# Editing an antibody Fv against an Evansella transcriptional regulator

Target, a transcriptional regulator from Evansella (possibly a single domain of it): MEKFFQKAQFSGQPIMIMYLSQKGMVTKRLVSVEHINGDSILGFCHLRKAKRRFLLDNILAALPPTSIEIKEYMNVVTKSI

Starting Fv, numbered sequentially along each chain: VH: QVQLVQSGAEVKKPGSSVKVSCKASGGNFRRSEISWVRQAPGQGLEWMGWIIVNKSLTNYAQKFQGRVIITADESSNTAYMELNSLKSEDTAVYYCAKPQPSGYGFVGGGATNAFDIWGQGTMVTVSS VL: DIVLTQTPLSLPVSLGDQASISCRSSQSLDESSSYTFLHWYLQKPGQSPKLLIYKVSNRASGVPDRFSGSGSGTDFTLKISRVEAEDLGVYFCSQGEILKSTTFGAGTKLELK

The predicted pose of the binder on its target:
């Protein structure tokens, strides 16, 4: 698991995590990994539009995102230039 | 090396309950996903549900919702499957199975949610 | 629920034959995540199932290279280039997204003519 996050940190590519919240709900989060500690990651959560700390113990799964997920979560809509 | 060893065969009457155990050795049981899969004689495989051990988070197949209870005990490295209100159609071999030790079905490199590790199976016979 | 349809249900072979087993899903398996969680198992008589192929085409540890998997979308295939006696048994495909339910195909019995 930790090597997957290190690869995402170096590449700058976001990852999709399935995270168990304090409320006991499993949610999908698109995260850009910024820093990795022994028990957590610090990353930009594209759902919340904020930096968040995610406990590794509560990350139930992590996958590369689909292009659709990137578009939906990052709101990657190029404004008219 | 992870191994799953199940409790012995059981004979039950209709309307009763059965609780099958699945003891894990090796690996990290706490961060395990354990699934239960059954197979009626001469039939295919039927997934019943899973548990994420350290979170006590479960997901049951709709067919078994309300009759199946999957639990785990971290102190004994043992998962359990209890099936209530038994019918003759519940006669089957019951397996516990898990993905490789990479945890909660997480896939990175060689890790996957495929069931790489299976218990030996527990025959449960329901007859009057 | 996603239904997996295996064909054929019985596949009689001679040793040394090439064998091909199909698994068709009721929905595309490529659209909900970046990986396709389609797997193949072999169950020999009196034994637990054994993982052969995971994520369409990846051989599990210790599985001979005569086994190969392929496919995408709704159509998936397991091939055995030269059937050996130890390959006889019932083959199951499965699918399931991470942290979701799992479903199995009905099985394909590979047996001697």
């Amino acid at each position: 698991m930790e090597k997957f996050f290190q690869k995402a940190q170096f590449s700058g590519q976001p990852i999709m995590i399935m995270y168990l919240s304090q409320k006991g709900m499993v949610t999908k989060r698109l995260v850009s990994v910024e820093h990795i500690n022994g028990d957590s990651i610090l990353g930009f959560c594209h759902l919340r539009k904020a930096k968040r700390r995610f406990l590794l113990d509560n990350i139930l799964a992590a996958l590369p995102p689909t292009s659709i997920e990137i578009k939906e979560y990052m709101n990657v809509v190029t404004k008219s230039i | 090396q992870v191994q799953l060893v199940q409790s012995g065969a059981e004979v039950k009457k209709p309307g009763s309950s059965v609780k099958v155990s699945c003891k894990a050795s090796g690996g990290n049981f706490r961060r395990s996903e354990i699934s239960w899969v059954r197979q009626a004689p001469g039939q295919g495989l039927e997934w019943m549900g899973w548990i994420i051990v350290n979170k006590s988070l479960t997901n049951y197949a709709q067919k078994f919702q309300g009759r199946v209870i999957i639990t785990a005990d971290e102190s004994s490295n043992t998962a359990y499957m209890e099936l209530n209100s038994l019918k003759s159609e519940d006669t089957a071999v019951y397996y516990c199975a898990k993905p490789q030790p990479s945890g909660y079905g997480f896939v990175g490199g060689g890790a996957t949610n495929a069931f790489d590790i299976w218990g030996q199976g527990t025959m449960v016979t329901v007859s009057s | 629920d996603i239904v997996l349809t295996q064909t054929p249900l019985s596949l009689p072979v001679s040793l040394g034959d090439q064998a091909s087993i199909s698994c068709r899903s009721s929905q595309s398996l490529d659209e909900s995540s970046s990986y396709t969680f389609l797997h193949w198992y072999l169950q020999k008589p009196g034994q637990s199932p054994k993982l052969l192929i995971y994520k369409v085409s990846n051989r599990a540890s210790g599985v001979p290279d005569r086994f190969s998997g392929s496919g995408s979308g709704t159509d998936f295939t397991l091939k055995i280039s030269r059937v050996e006696a130890e390959d006889l048994g019932v083959y199951f495909c499965s699918q399931g997204e991470i942290l979701k339910s799992t479903t199995f195909g009905a099985g394909t019995k590979l047996e001697l003519k």

All structures and binding effects described here come from computation, and none was measured.

## 1. Light L99R

Light L99R, in CDR-L3, left predicted binding about the same and was not kept. Like leucine, arginine packed against target M18 and L60, presumably through its aliphatic stem, and it added a hydrogen bond to the L60 backbone. Elsewhere, gains such as heavy V107 packing on target M1 and F4 may have been offset by losses, including the hydrogen bond from heavy N54 to target D57.

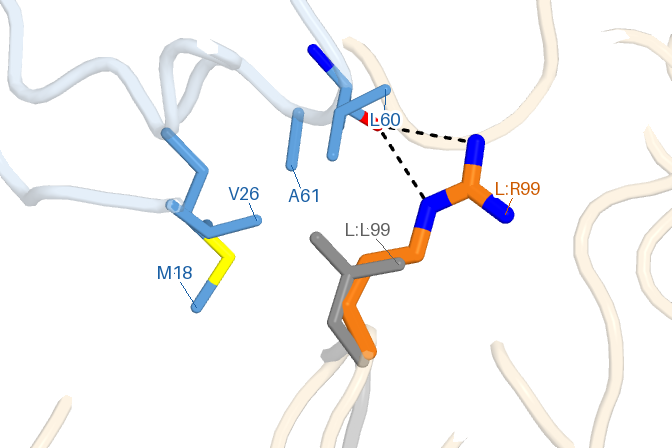
Light L99R with target M18, V26, L60 and A61; close-ups show the old side chain in gray, the new one in orange and target residues in blue. Here and below, any dashes link polar atoms that lie close in one sampled model; a bond that most other predictions lack is treated as absent in the text.

## 2. Heavy F106L

Heavy F106L, in CDR-H3, ranked about level with the starting design, which remained the current lead. Phenylalanine had lain against target M1, F4, A61 and A62, whereas leucine only grazed A62. The contacts do not explain why losing this packing cost so little.

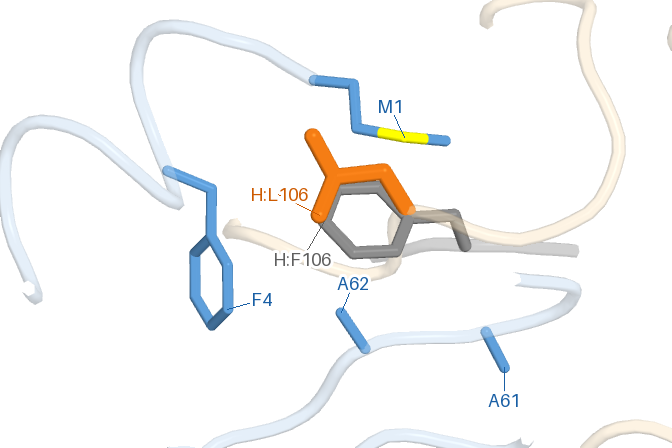
Heavy F106L beside target M1, F4, A61 and A62.

## 3. Light S34G

Light S34G, in CDR-L1, was expected to reduce affinity and was dropped. Serine had packed on target P64 and hydrogen-bonded to its backbone, while glycine merely brushed T66. Neighboring light Y35 took over a hydrogen bond to P64 and reached T66, but lost its own packing on P64. The original arrangement apparently held this target loop better.

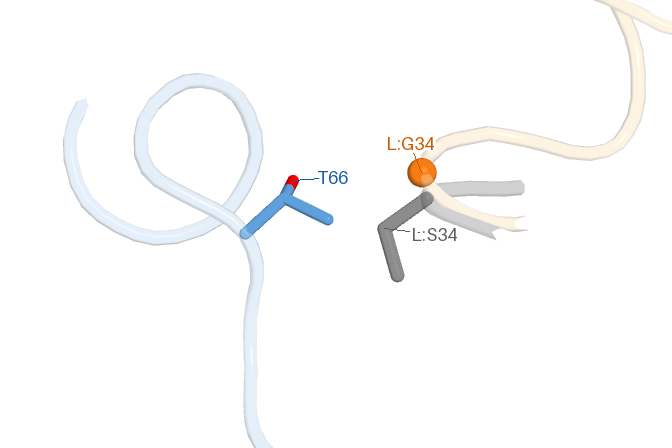
Light S34G near target T66, with the old binder laid onto the new pose.

## 4. Light S34L

Light S34L gave a poorer predicted binder, so serine stayed. Leucine preserved the packing on target P64 but had no hydroxyl to bond with its backbone. Together with the glycine result, this suggested that a small hydrogen-bonding side chain suited the position.

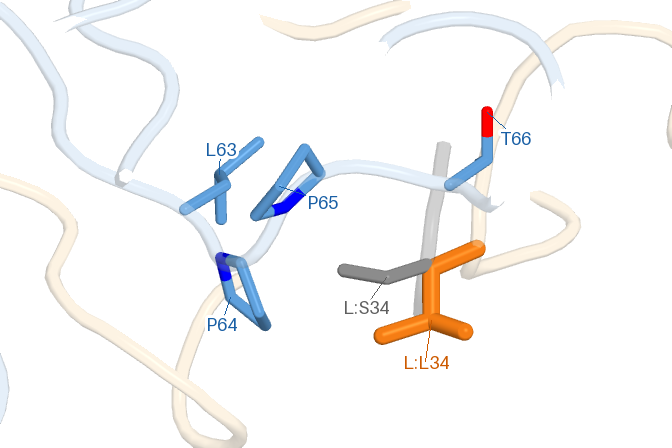
Light S34L alongside target L63, P64, P65 and T66.

## 5. Light I98F

Light I98F, in CDR-L3, was predicted to diminish binding and was set aside. Isoleucine had rested on target M18 and L63, and phenylalanine exchanged these partners for L60 and A61. Both side chains are hydrophobic, so shape was the likely issue, with the flat ring fitting M18 and L63 less well than a compact, branched chain.

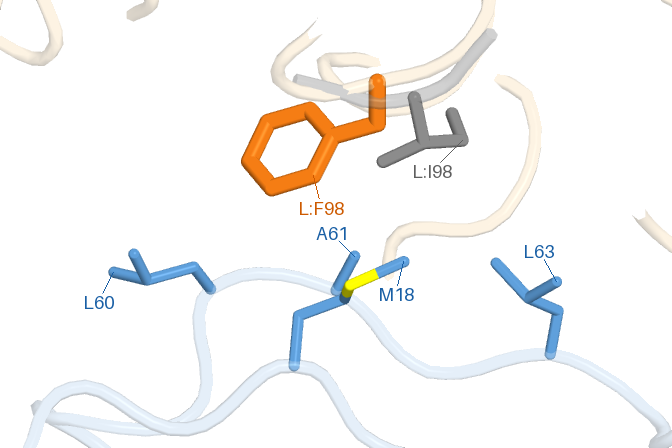
Light I98F among target M18, L60, A61 and L63.

## 6. Heavy F106V

Heavy F106V made little difference to predicted affinity, and the current lead stood. Of phenylalanine's target partners, valine retained only M1. As with leucine, the result implied that an aromatic ring was dispensable here, despite its extensive packing.

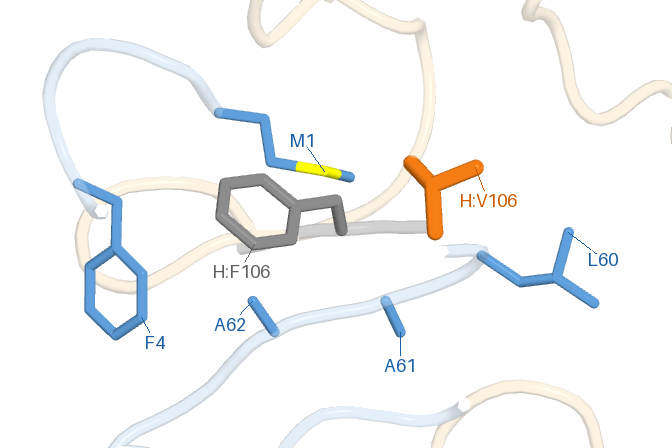
Heavy F106V with target M1, F4, L60, A61 and A62.

## 7. Light Y35P

Light Y35P, in CDR-L1, ranked worse and was discarded. Tyrosine had covered target L63 and P64, but proline scarcely reached L63. The loss of that broad surface probably hurt, and proline's restricted backbone may have added to the cost. The effects also spread further, as heavy N54 lost its hydrogen bond to target D57.

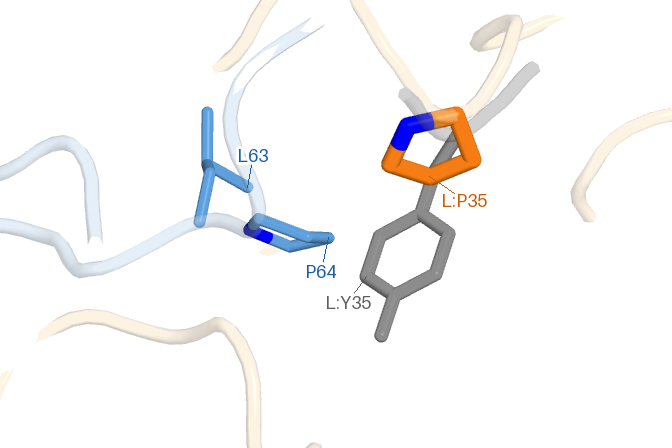
Light Y35P next to target L63 and P64.

## 8. Heavy K55N

Heavy K55N, in CDR-H2, was a poorer predicted binder than the current lead and was not retained. Lysine had packed along target L20, D57 and N58, forming a salt bridge with D57 and a hydrogen bond with N58. Asparagine kept only the L20 contact, probably because it is shorter and uncharged. Heavy N54 also switched its hydrogen bond from the side chain of target D57 to the backbone.

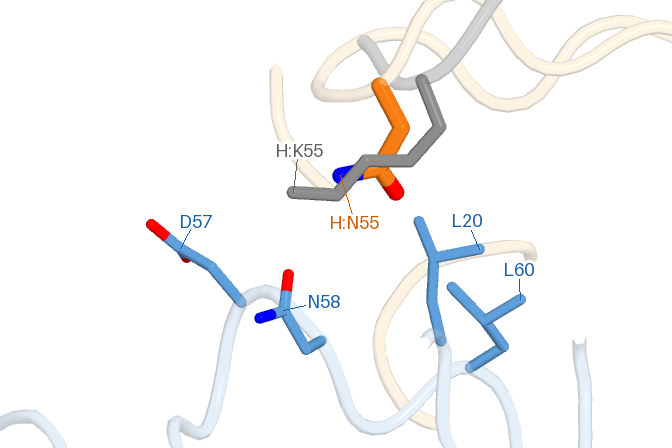
Heavy K55N with target L20, D57, N58 and L60.

## 9. Heavy N54R

Heavy N54R, in CDR-H2, was expected to enhance affinity and became the current lead. Asparagine had hydrogen-bonded to the side chain of target D57. Arginine instead packed on D57 and bonded to the backbone of both D57 and I59, a role that suits its long reach and donor-rich tip. Heavy V107 also gained a backbone-to-backbone hydrogen bond with target A62. These additions apparently outweighed the loss of the salt bridge between heavy K55 and target D57.

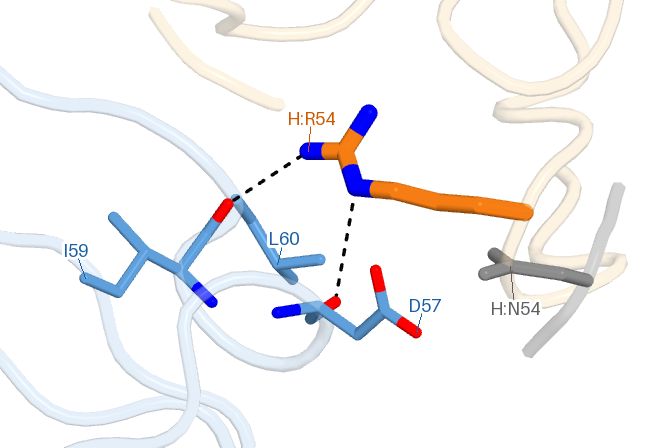
Heavy N54R beside target D57, I59 and L60.

## 10. Heavy L57M

Heavy L57M, in CDR-H2, ranked about the same as the current lead and was not carried forward. Methionine preserved leucine's packing on target L60 and extended to L20. Either nonpolar side chain seemed adequate, and the extra reach brought no clear predicted benefit.

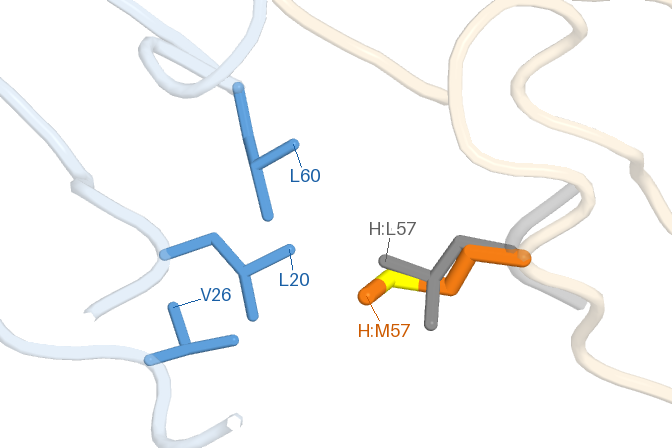
Heavy L57M near target L20, V26 and L60.

## 11. Heavy G108P

Heavy G108P, in CDR-H3, left expected affinity essentially unchanged, so glycine remained. Glycine had made only glancing contact with target L60 and A61, and proline was similarly peripheral at A62. The loop evidently tolerated a more rigid residue here without profiting from it.

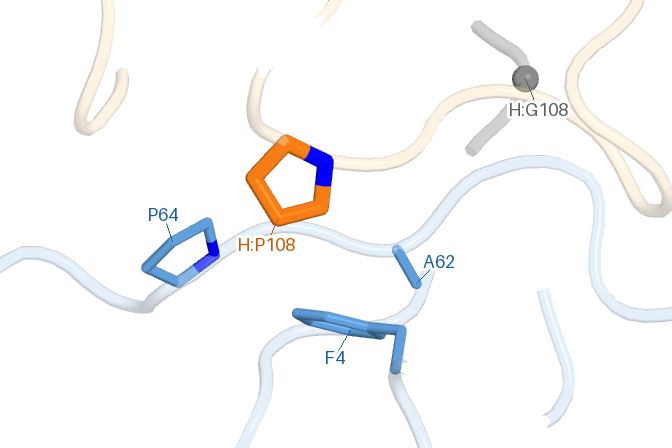
Heavy G108P with target F4, A62 and P64, the old binder laid onto the new pose.

## 12. Light S33Y

Light S33Y, in CDR-L1, was predicted to boost binding and joined heavy N54R in the current lead. Serine had only skimmed target L63 and T66, whereas tyrosine packed against L63. Its ring plausibly covered hydrophobic surface that serine was too small to use. Heavy R31 also gained packing on target M1, and heavy F106 on target A62, which may have contributed.

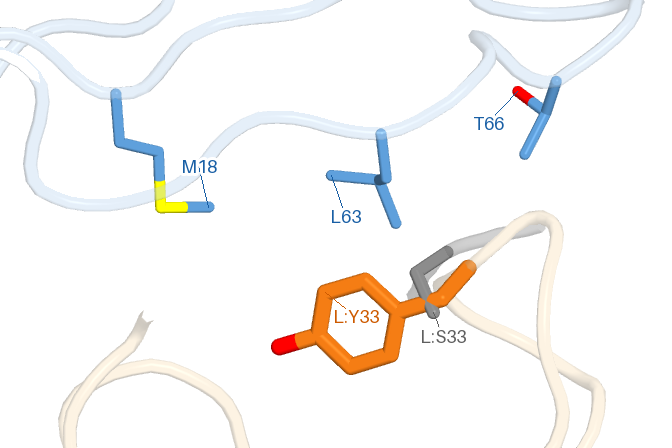
Light S33Y alongside target M18, L63 and T66.

## 13. Heavy G109L

Heavy G109L, in CDR-H3, ranked worse than the current lead and was dropped. Glycine had formed a backbone-to-backbone hydrogen bond with target L60, which lies in a strand. Leucine packed on L60 and A61 but lost that bond, and heavy R31 lost its packing on target M1. The added bulk probably kept the two backbones from approaching closely enough to pair.

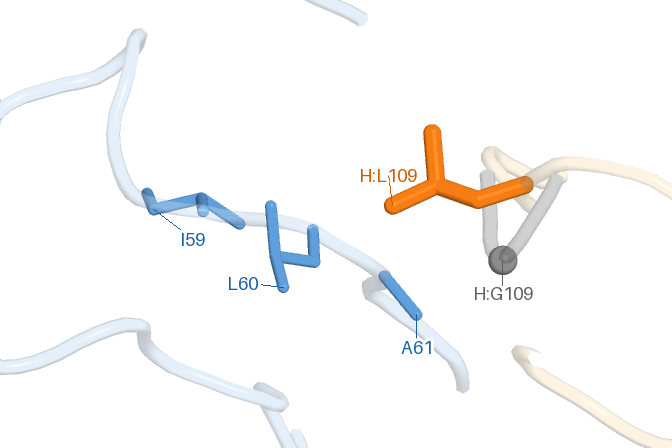
Heavy G109L with target I59, L60 and A61.

## 14. Heavy R54H

Heavy R54H was expected to reduce affinity sharply, and arginine was retained. Histidine still packed on target D57 and bonded to its backbone, but the bond to I59 was gone, as was the pairing of heavy V107 with target A62. New contacts, including one from heavy R31 to the target I59 backbone, did not compensate. Like asparagine, histidine was probably too short to span D57 and I59.

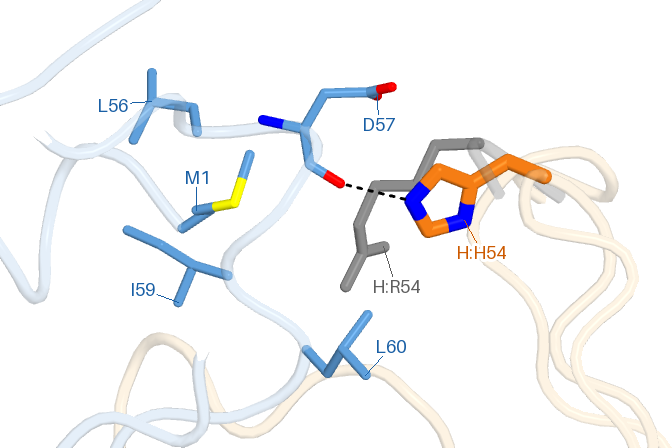
Heavy R54H among target M1, L56, D57, I59 and L60.

## 15. Light L99K

Light L99K gave a far poorer predicted binder and was discarded. Lysine kept leucine's packing on target M18 but lost L60, and the binding pose shifted. Heavy Y104 gained contacts with target L56 and D57, while heavy F106 and V107 both lost their hold on target A62. Positive charge alone was an unlikely cause, since arginine had been tolerated here in the starting design. Arginine had stayed in contact with target L60, which may have been the important difference.

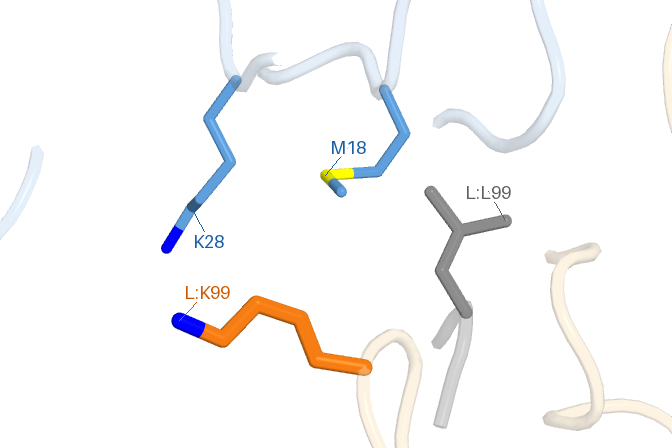
Light L99K near target M18 and K28, with the old binder laid onto the new pose.

## The final design

The best design carried heavy N54R and light S33Y. It ranked far better than the start, and its interface was predicted with confidence.

Final sequence: VH: QVQLVQSGAEVKKPGSSVKVSCKASGGNFRRSEISWVRQAPGQGLEWMGWIIVRKSLTNYAQKFQGRVIITADESSNTAYMELNSLKSEDTAVYYCAKPQPSGYGFVGGGATNAFDIWGQGTMVTVSS VL: DIVLTQTPLSLPVSLGDQASISCRSSQSLDESYSYTFLHWYLQKPGQSPKLLIYKVSNRASGVPDRFSGSGSGTDFTLKISRVEAEDLGVYFCSQGEILKSTTFGAGTKLELK

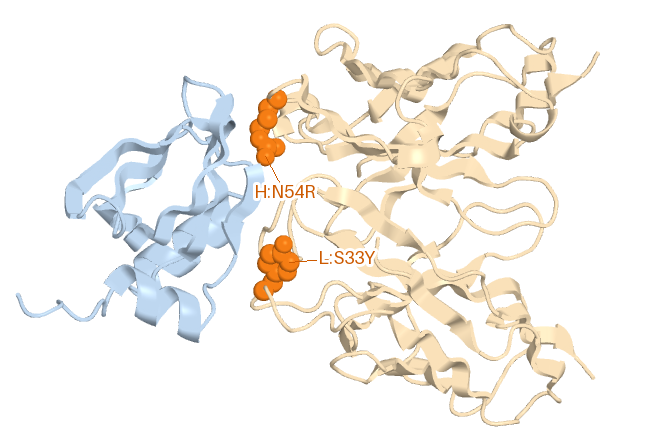
The whole final complex, with the target in pale blue, the binder in pale orange and the side chains that differ from the start as orange spheres.

## What this target wants from a binder

Around target D57, the predictions favored long, basic side chains. Heavy R54 bonded to the backbone of target D57 and I59, and heavy K55 reached target L20 and N58; shorter residues ranked worse at both positions. Heavy R30 and R31 formed salt bridges with target D57, although neither was edited.

Along the target strand, the predictions favored close backbone pairing, with heavy V107 bonded to target A62 and a glycine at heavy 109 bonded to target L60. On target M18, L60 and L63, they favored aliphatic packing from light I98 and L99, supplemented by tyrosines at light 33 and 35. Target P64 was best served by the small, polar light S34.

Heavy 57, 106 and 108 tolerated the replacements tried, with no predicted gain. The predictions argued against bulk at heavy 109, phenylalanine at light 98, proline at light 35, loss of the hydroxyl at light 34 and, most strongly, histidine at heavy 54 or lysine at light 99.